Changes to a nanobody designed against Streptomyces flavodoxin

The target is Streptomyces flavodoxin: MHVLVGYATAHGSTRGVAERLAATLDRAGLKTDIRPLEAVDDADAYGAFVLGSAVHNQSWLDPAKGFVRDDLELLGSRPVWLFSVGMPGALRGPWRRMGPLEAPAILRSLPAGLSYRSHELFSGVILREHLPFGGRVGFRLMGGRYGDYRDWSAIAGWASRIATELVRT

The starting nanobody, numbered sequentially along its chain: EVQLVESGGGLVQAGGSLRLFCAASGFTSSLDVMAWLRQAPGKRREWVALITNDGIIGYAKSVKDRFTISRDNAKNTVSLQMNSLKPEDTAIYFCAKFEFSEGSLDVSWGQGTQVTVSS

The predicted pose of the binder on its target:
Amino acid sequence: MHVLVGYATAHGSTRGVAERLAATLDRAGLKTDIRPLEAVDDADAYGAFVLGSAVHNQSWLDPAKGFVRDDLELLGSRPVWLFSVGMPGALRGPWRRMGPLEAPAILRSLPAGLSYRSHELFSGVILREHLPFGGRVGFRLMGGRYGDYRDWSAIAGWASRIATELVRT
Amino acid sequence: EVQLVESGGGLVQAGGSLRLFCAASGFTSSLDVMAWLRQAPGKRREWVALITNDGIIGYAKSVKDRFTISRDNAKNTVSLQMNSLKPEDTAIYFCAKFEFSEGSLDVSWGQGTQVTVSS
Repeated sequence: MHVLVGYATAHGSTRGVAERLAATLDRAGLKTDIRPLEAVDDADAYGAFVLGSAVHNQSWLDPAKGFVRDDLELLGSRPVWLFSVGMPGALRGPWRRMGPLEAPAILRSLPAGLSYRSHELFSGVILREHLPFGGRVGFRLMGGRYGDYRDWSAIAGWASRIATELVRT
Repeated sequence: EVQLVESGGGLVQAGGSLRLFCAASGFTSSLDVMAWLRQAPGKRREWVALITNDGIIGYAKSVKDRFTISRDNAKNTVSLQMNSLKPEDTAIYFCAKFEFSEGSLDVSWGQGTQVTVSS
């Protein structure tokens, strides 16, 4: 089984998540490629897909949406898992109520008819230098704290479940 | 580009009510988070209320049960009903749109509308 871990990222934290997913699948004995989605030449070469993107305004980045749209029929015939990287772990106070609803909003932004086994929303890295001035003001008003919110055990655990499903077949 | 214009501010007696409006022009996403914030003279801007298109609503403790935020997607407006107003509610009120990204946040701000509550 040849697995693609494909990702799109704005600041690199999504690449880090994809790398941990791919490393976990590789340790489970699966032949695994990790690639930016805009650099995938032949999707037909893979028997299974783990696809993910950084989130912008509750939507995937354009390269990731484009890949899904362009390969929709192929993806419908193979095992697919989806992941998103946003900031639910950084939300504080009343803003935390947004976390559970982010995943449905993200999934609604993807091409209709996409078939997938599961979707996970992970937190990424939030650094001051990544925010424009207005965003820094807004983040402070929300009570936000900069940092790395990636939950590596949750990321690896999800990849282990994927590996278990792929090995069982 | 999104432009936000607030209206409905004015002078009101303590215990009175006002309704603020925020009109969004330009292209907007139905998944945006819209918020009201306020700034009293010499004070820092503070959060008041938020609303998503999916119906999540949050309030600052100081205004909970007195203020009600609502959204009319057909008119591209967000409203803030302010009841039982206190002199402490005197401030410039700002409408804002929050856009969340991987490791980033953009905020579009309106110019503000003045609310003055007299005792």

All structures here are computed, so every effect on binding is a prediction rather than a measurement.

Trial 1. The binder takes four swaps: aspartate 32 to phenylalanine in CDR1, isoleucine 56 to tryptophan in CDR2, and glutamate 102 to leucine and valine 107 to serine in CDR3. The starting design, our baseline, has no reliable placement on the target, so the old contacts are unknown. The set is predicted to be harmful and is dropped. It too lacks a dependable pose, leaving the cause unclear.

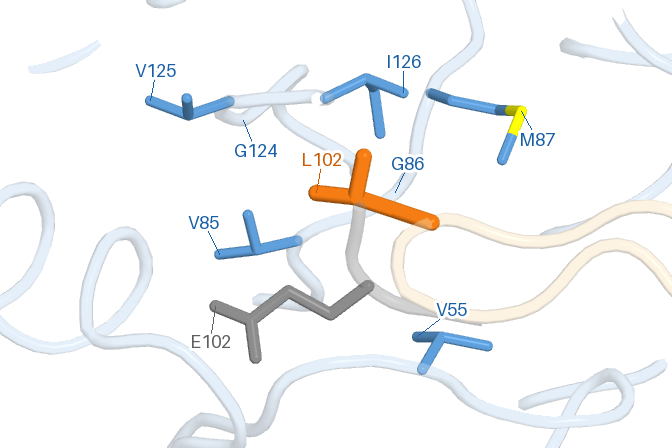
Glutamate 102 to leucine, with the old side chain gray, the new one orange, and target residues including Val55, Val85 and Met87 blue. Dashes in these pictures mark polar contacts in a single prediction; some don't hold up in repeat predictions, and the text doesn't count them.

Trial 2. Valine 33 to leucine in CDR1 comes with isoleucine 57 to tryptophan and tyrosine 59 to arginine in CDR2, again with no known contacts beforehand. These swaps are predicted to weaken binding, and the baseline stands. No trustworthy interface emerges to explain why.

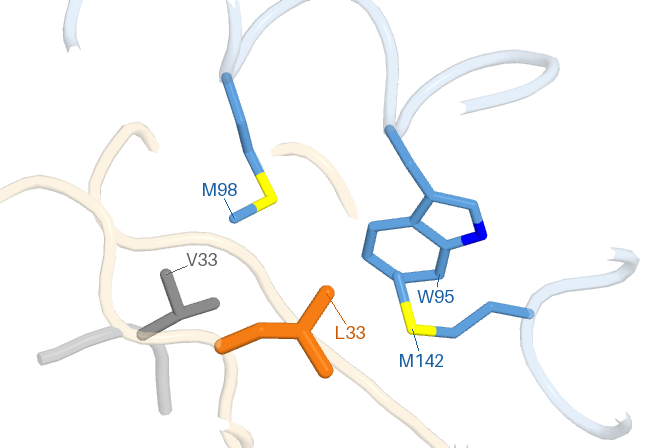
Valine 33 to leucine, beside target Trp95, Met98 and Met142.

Trial 3. The only swap is glutamate 99 to valine in CDR3, whose old partners are likewise unknown. The modelled interface improves, and this becomes the baseline. The binder now has a defined pose, with its Val99 against target Asn57. A compact, neutral side chain probably fits here more easily than a long, charged one that is costly to bury.

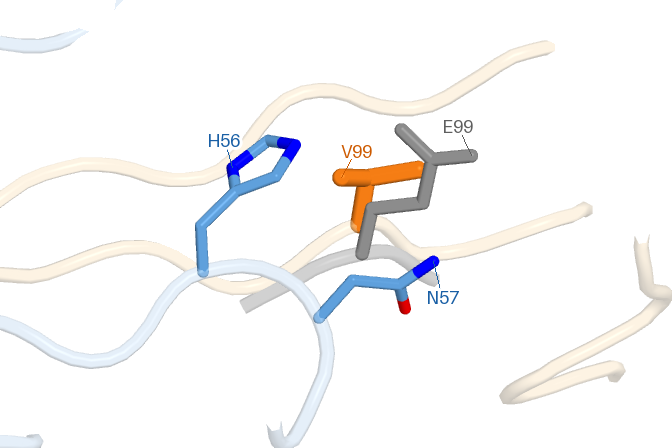
Glutamate 99 to valine, with target His56 and Asn57.

Trial 4. CDR2 takes threonine 52 to phenylalanine and glycine 58 to histidine, and CDR3 takes aspartate 106 to glutamate. Binder Thr52 has no stable partner, Gly58 grazes target Arg97, and Asp106 rests on target Pro132. The result is a predicted gain, and all three carry forward. Phe52 lies against target Arg97 and Met98, His58 meets target Pro94, and Glu106 just reaches target His56. Binder Asp54 gives up a salt bridge to target Arg108 and replaces binder Ile56 against target Leu101, while binder Leu37 leaves target Leu141. The added ring surface in CDR2 plausibly outweighs these losses, though no swap is tested alone.

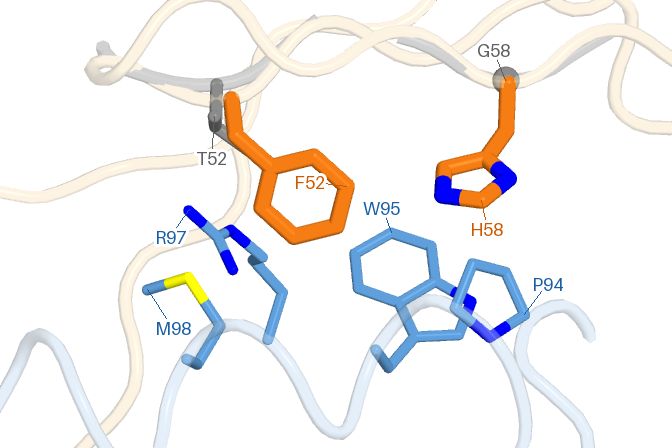
Threonine 52 to phenylalanine and glycine 58 to histidine near target Pro94, Arg97 and Met98, with the old binder laid onto the new pose.

Trial 5. Serine 30 to aspartate and methionine 34 to phenylalanine in CDR1 accompany valine 99 to arginine. Binder Ser30 brushes target Ala105, Met34 has no lasting contact, and Val99 sits on target Asn57. By the model, this variant is less likely to bind, so it is set aside. Arg99 still meets target Asn57, while Asp30 and Phe34 find no steady partner. Binder Leu37, Leu105 and Trp109 gain hydrophobic contacts, but Ser29 loses its hydrogen bond to target Asn57 and Phe100 leaves target Trp95, which may matter more.

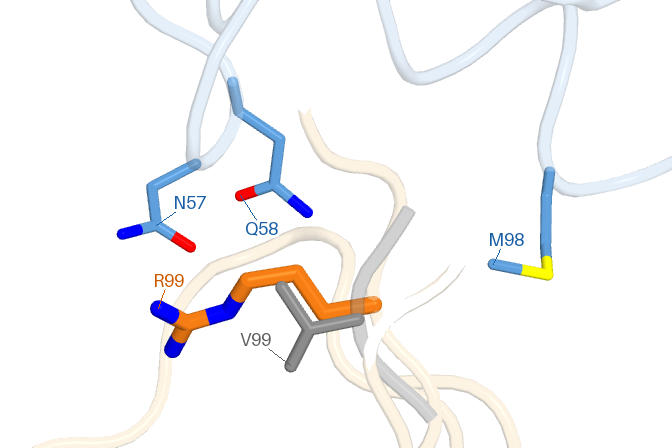
Valine 99 to arginine, with target Asn57, Gln58 and Met98.

Trial 6. CDR3 takes phenylalanine 98 to leucine, valine 99 to arginine and serine 104 to glycine. In the baseline, Phe98 contacts target Trp95 and Gly138, Val99 contacts target Asn57, and Ser104 skims target Met87, Ile126 and His130 through Pro132. A large predicted loss follows, and nothing is kept. The binder can no longer be placed reliably. Arginine's bulk or glycine's flexibility could unsettle the loop, but the effects cannot be separated here.

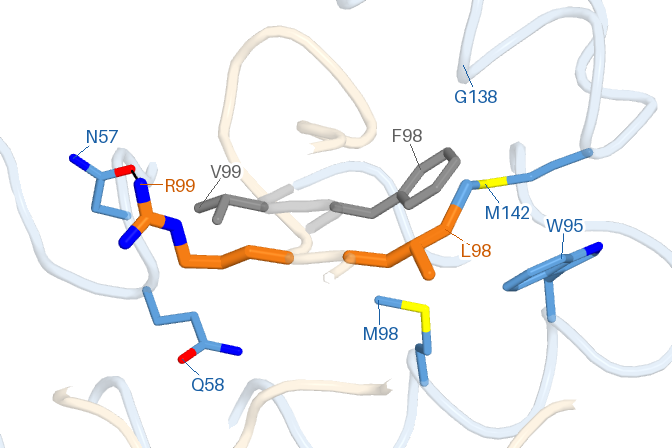
Phenylalanine 98 to leucine and valine 99 to arginine, with target Asn57, Trp95, Gly138 and Met142.

Trial 7. Phenylalanine 98 to leucine and valine 99 to arginine return, with aspartate 54 to proline and glutamate 102 to aspartate. Binder Asp54 leans on target Leu101. Binder Glu102 hydrogen-bonds to target Ser13, lies against target Ala54 and Val85, and pairs backbones with target Val55. The modelled interface deteriorates sharply, so the baseline holds. No clear pose survives. Aspartate may be too short to reach target Ser13, although the two repeated swaps are also suspects.

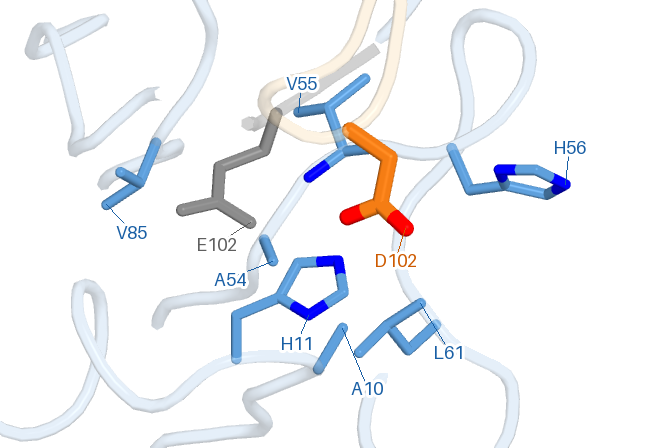
Glutamate 102 to aspartate, with target His11, Ala54, Val55 and Val85.

Trial 8. Valine 99 to arginine now comes alone, replacing the side chain that rests on target Asn57. It is predicted to be very harmful and is rejected. The pose becomes uncertain, so this swap could be enough to account for trials 6 and 7. Both glutamate and arginine fare worse than valine, suggesting that length or charge is unwelcome here. Since the pose survives in trial 5, the size of the penalty seems to depend on other residues.

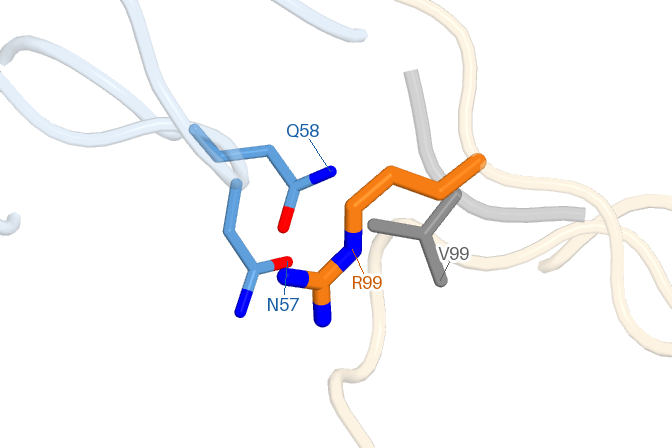
Valine 99 to arginine near target Asn57 and Gln58, with the variant laid onto the earlier design's pose.

Trial 9. The swaps are phenylalanine 52 to aspartate, aspartate 54 to glutamate, glutamate 102 to aspartate and glutamate 106 to aspartate. On the target, the old residues respectively touch Arg97 and Met98, Leu101, the site around Ser13 and, faintly, His56. Binding is predicted to weaken greatly, and the set is discarded. There is no reliable pose to inspect, but trading a ring for a charge beside methionine is a plausible cost, as is shortening binder Glu102.

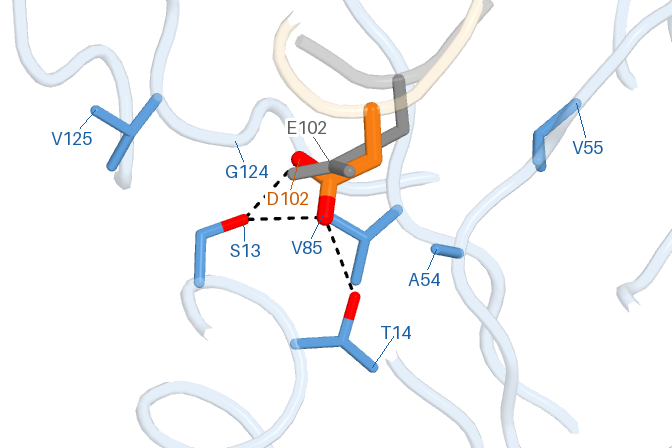
Glutamate 102 to aspartate, with target Ser13, Thr14, Ala54 and Val85.

Trial 10. Glycine 55 to arginine in CDR2 joins valine 99 to arginine and serine 104 to glycine. Binder Gly55 has no regular partner, Val99 meets target Asn57, and Ser104 lightly touches the target's His130 loop. The variant is much less likely to bind, by the model, and is dropped. Its placement is unresolved, as with Arg99 alone, so we learn little about the other two swaps.

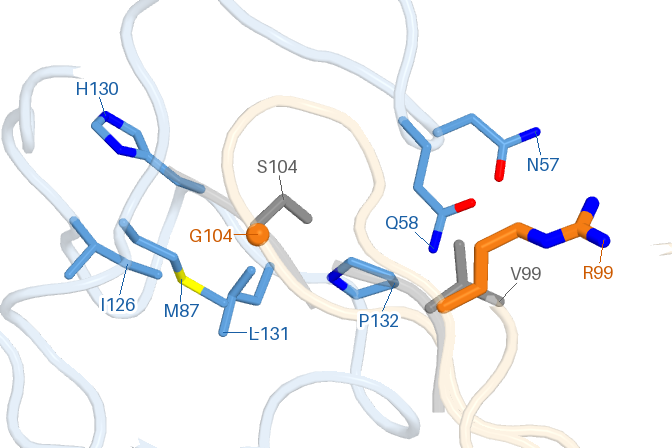
Serine 104 to glycine and valine 99 to arginine, with target Asn57, Met87, His130 and Pro132.

Trial 11. CDR2 takes phenylalanine 52 to methionine and asparagine 53 to tyrosine, while CDR3 takes serine 104 to methionine and leucine 105 to tyrosine. Binder Asn53 makes no steady contact and Ser104 only light ones, whereas Phe52 covers target Arg97 and Met98, and Leu105 target Gly138 and Phe139. The predicted loss is large, leaving the baseline unchanged. New contacts cannot be assigned. The larger CDR3 side chains may crowd the target, and removing the Phe52 ring may add to the cost.

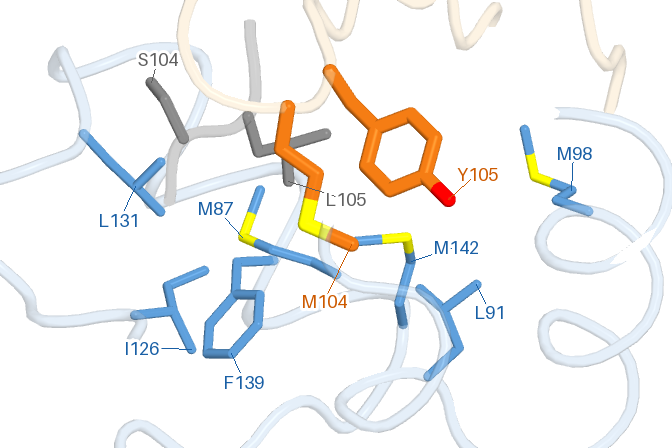
Leucine 105 to tyrosine and serine 104 to methionine, with target Met87, Leu131, Phe139 and Met142.

Trial 12. Histidine 58 to valine is combined with serine 101 to histidine, glutamate 102 to methionine and serine 104 to methionine. Binder His58 rests on target Pro94, Ser101 and Glu102 hydrogen-bond to target His56 and Ser13 respectively, and Ser104 skims target His130. Together they are predicted to be very harmful, and none is retained. The model finds no convincing pose, perhaps because two polar CDR3 contacts are disturbed at once.

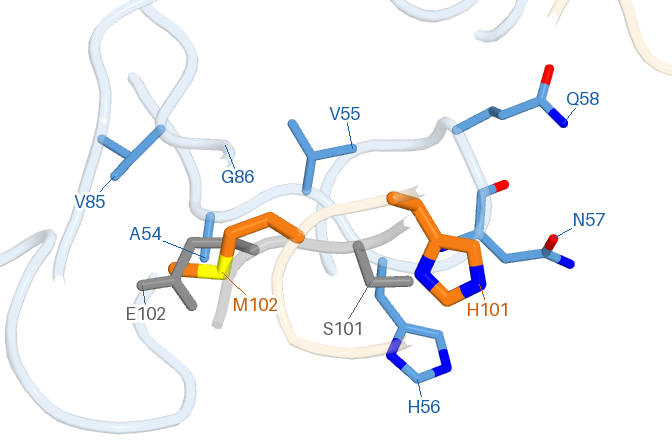
Glutamate 102 to methionine and serine 101 to histidine, with target Ala54, Val55, His56 and Val85.

Trial 13. Valine 33 to phenylalanine and, in CDR2, leucine 50 to valine accompany serine 104 to valine and leucine 105 to isoleucine. Binder Val33 touches target Trp95 and Met98, Leu50 touches target Pro94 and Trp95, and Ser104 and Leu105 lie by target His130 and Phe139. The modelled interface deteriorates badly, and the baseline stays. Without a dependable pose the cause is uncertain, but every new residue is hydrophobic, so shape probably matters as well as oiliness.

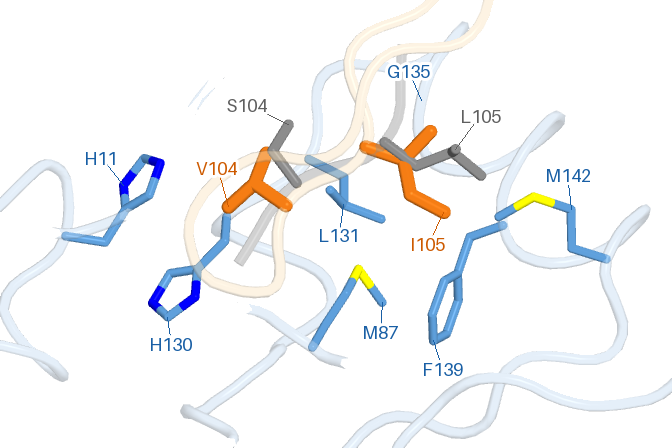
Leucine 105 to isoleucine and serine 104 to valine, with target His130, Leu131, Phe139 and Met142.

Trial 14. Glycine 55 to arginine, phenylalanine 98 to leucine and serine 104 to glycine come together. Of the old residues, only Phe98 has substantial contacts, with target Trp95 and Gly138. The combination is predicted to weaken binding and is not adopted. Arg55 finds no steady partner, Leu98 only grazes target Met142, and Gly104 brushes target His130 and Leu131. Binder Glu102 gains a hydrogen bond to the backbone of target His11, but binder Ser29, Leu50 and Phe52 lose target Asn57, Pro94 and Arg97 respectively. Thinner packing is a likely explanation.

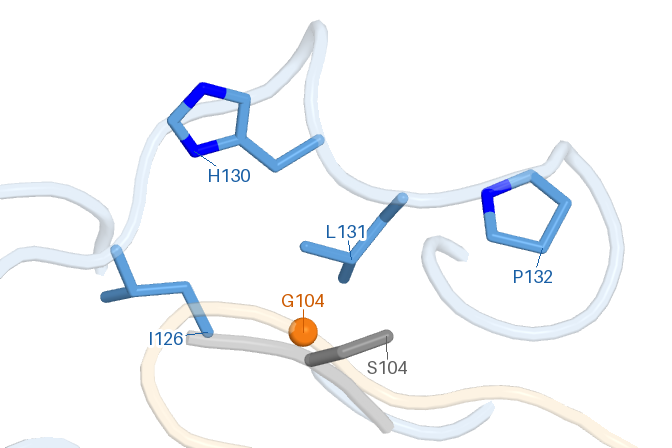
Serine 104 to glycine, with target Ile126, His130, Leu131 and Pro132.

Trial 15. The swaps are serine 30 to lysine, methionine 34 to phenylalanine, aspartate 54 to proline and phenylalanine 98 to leucine. Binder Ser30 brushes target Ala105, Met34 has no stable partner, Asp54 meets target Leu101, and Phe98 meets target Trp95 and Gly138. This set is predicted to strengthen binding greatly and becomes the baseline. Among the new residues, only Leu98 holds a contact, against target Met142. Elsewhere, binder Phe27 settles on target Asn57, Asp32 hydrogen-bonds to target Gln58, and framework Trp47 meets target Val137. The three contacts lost in trial 14 go here too. The swaps may act indirectly, reshaping the loops and reseating the binder, and none can be credited individually.

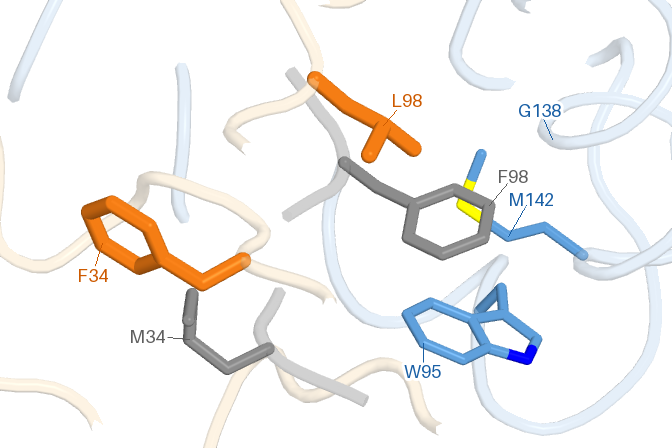
Phenylalanine 98 to leucine and methionine 34 to phenylalanine, with target Trp95, Gly138 and Met142.

Trial 16. CDR3 takes valine 99 to asparagine, phenylalanine 100 to threonine, serine 101 to tyrosine and serine 104 to glutamine. Binder Val99 rests on target Asn57, while Phe100 pairs backbones with that residue and nestles among target Met87, Met98 and Met142. Ser101 hydrogen-bonds to target His56, and Ser104 to the backbone of target His130. The outcome is a large predicted loss, and the baseline remains. The pose is no longer reliable, possibly because threonine cannot fill the methionine cluster and the larger residues do not fit where the serines sit.

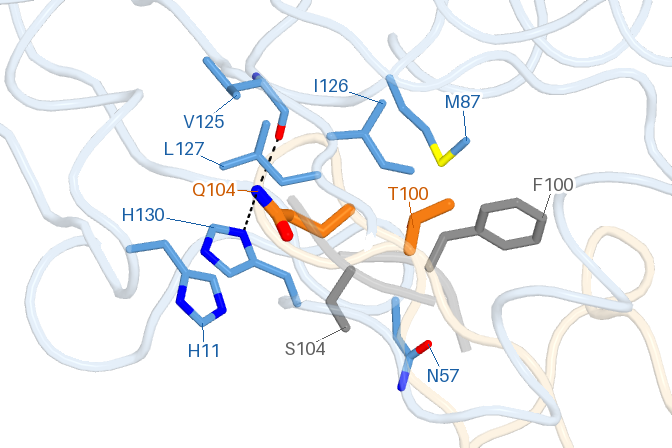
Phenylalanine 100 to threonine and serine 104 to glutamine, with target Asn57, Met87, Ile126 and His130.

The best design combines the swaps of trials 3, 4 and 15: EVQLVESGGGLVQAGGSLRLFCAASGFTSKLDVFAWLRQAPGKRREWVALIFNPGIIHYAKSVKDRFTISRDNAKNTVSLQMNSLKPEDTAIYFCAKLVFSEGSLEVSWGQGTQVTVSS

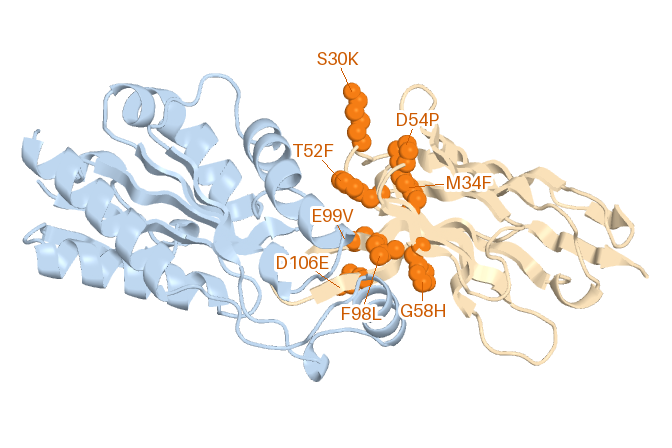
The whole final complex, with the target pale blue, the binder pale orange, and side chains that differ from the start as orange spheres.

By the model, this design is far more likely to bind than the start, though confidence in its interface is only moderate. The predictions favor a CDR3 with compact Val99 against target Asn57, aromatic Phe100 among the target's methionines, and Glu102 reaching target His11 and Ser13. Small hydrogen-bonding serines suit binder positions 101 and 104, with Leu98 against target Met142 and Leu105 against target Leu131 and Phe139. Around this loop, they favor hydrophobic binder residues at 33, 50, 52 and 56 over the target helix from Pro94 to Leu101, Trp47 on the target helix bearing Val137 and Leu141, and polar Ser29 and Asp32 by target Gln58.

The predictions most clearly disfavor a long, charged side chain at binder position 99, the only site changed alone. More tentatively, because those swaps come in groups, they argue against shortening Glu102 or making it hydrophobic, removing the rings at 52 and 100, replacing the serines at 101 and 104, and reshaping Leu105.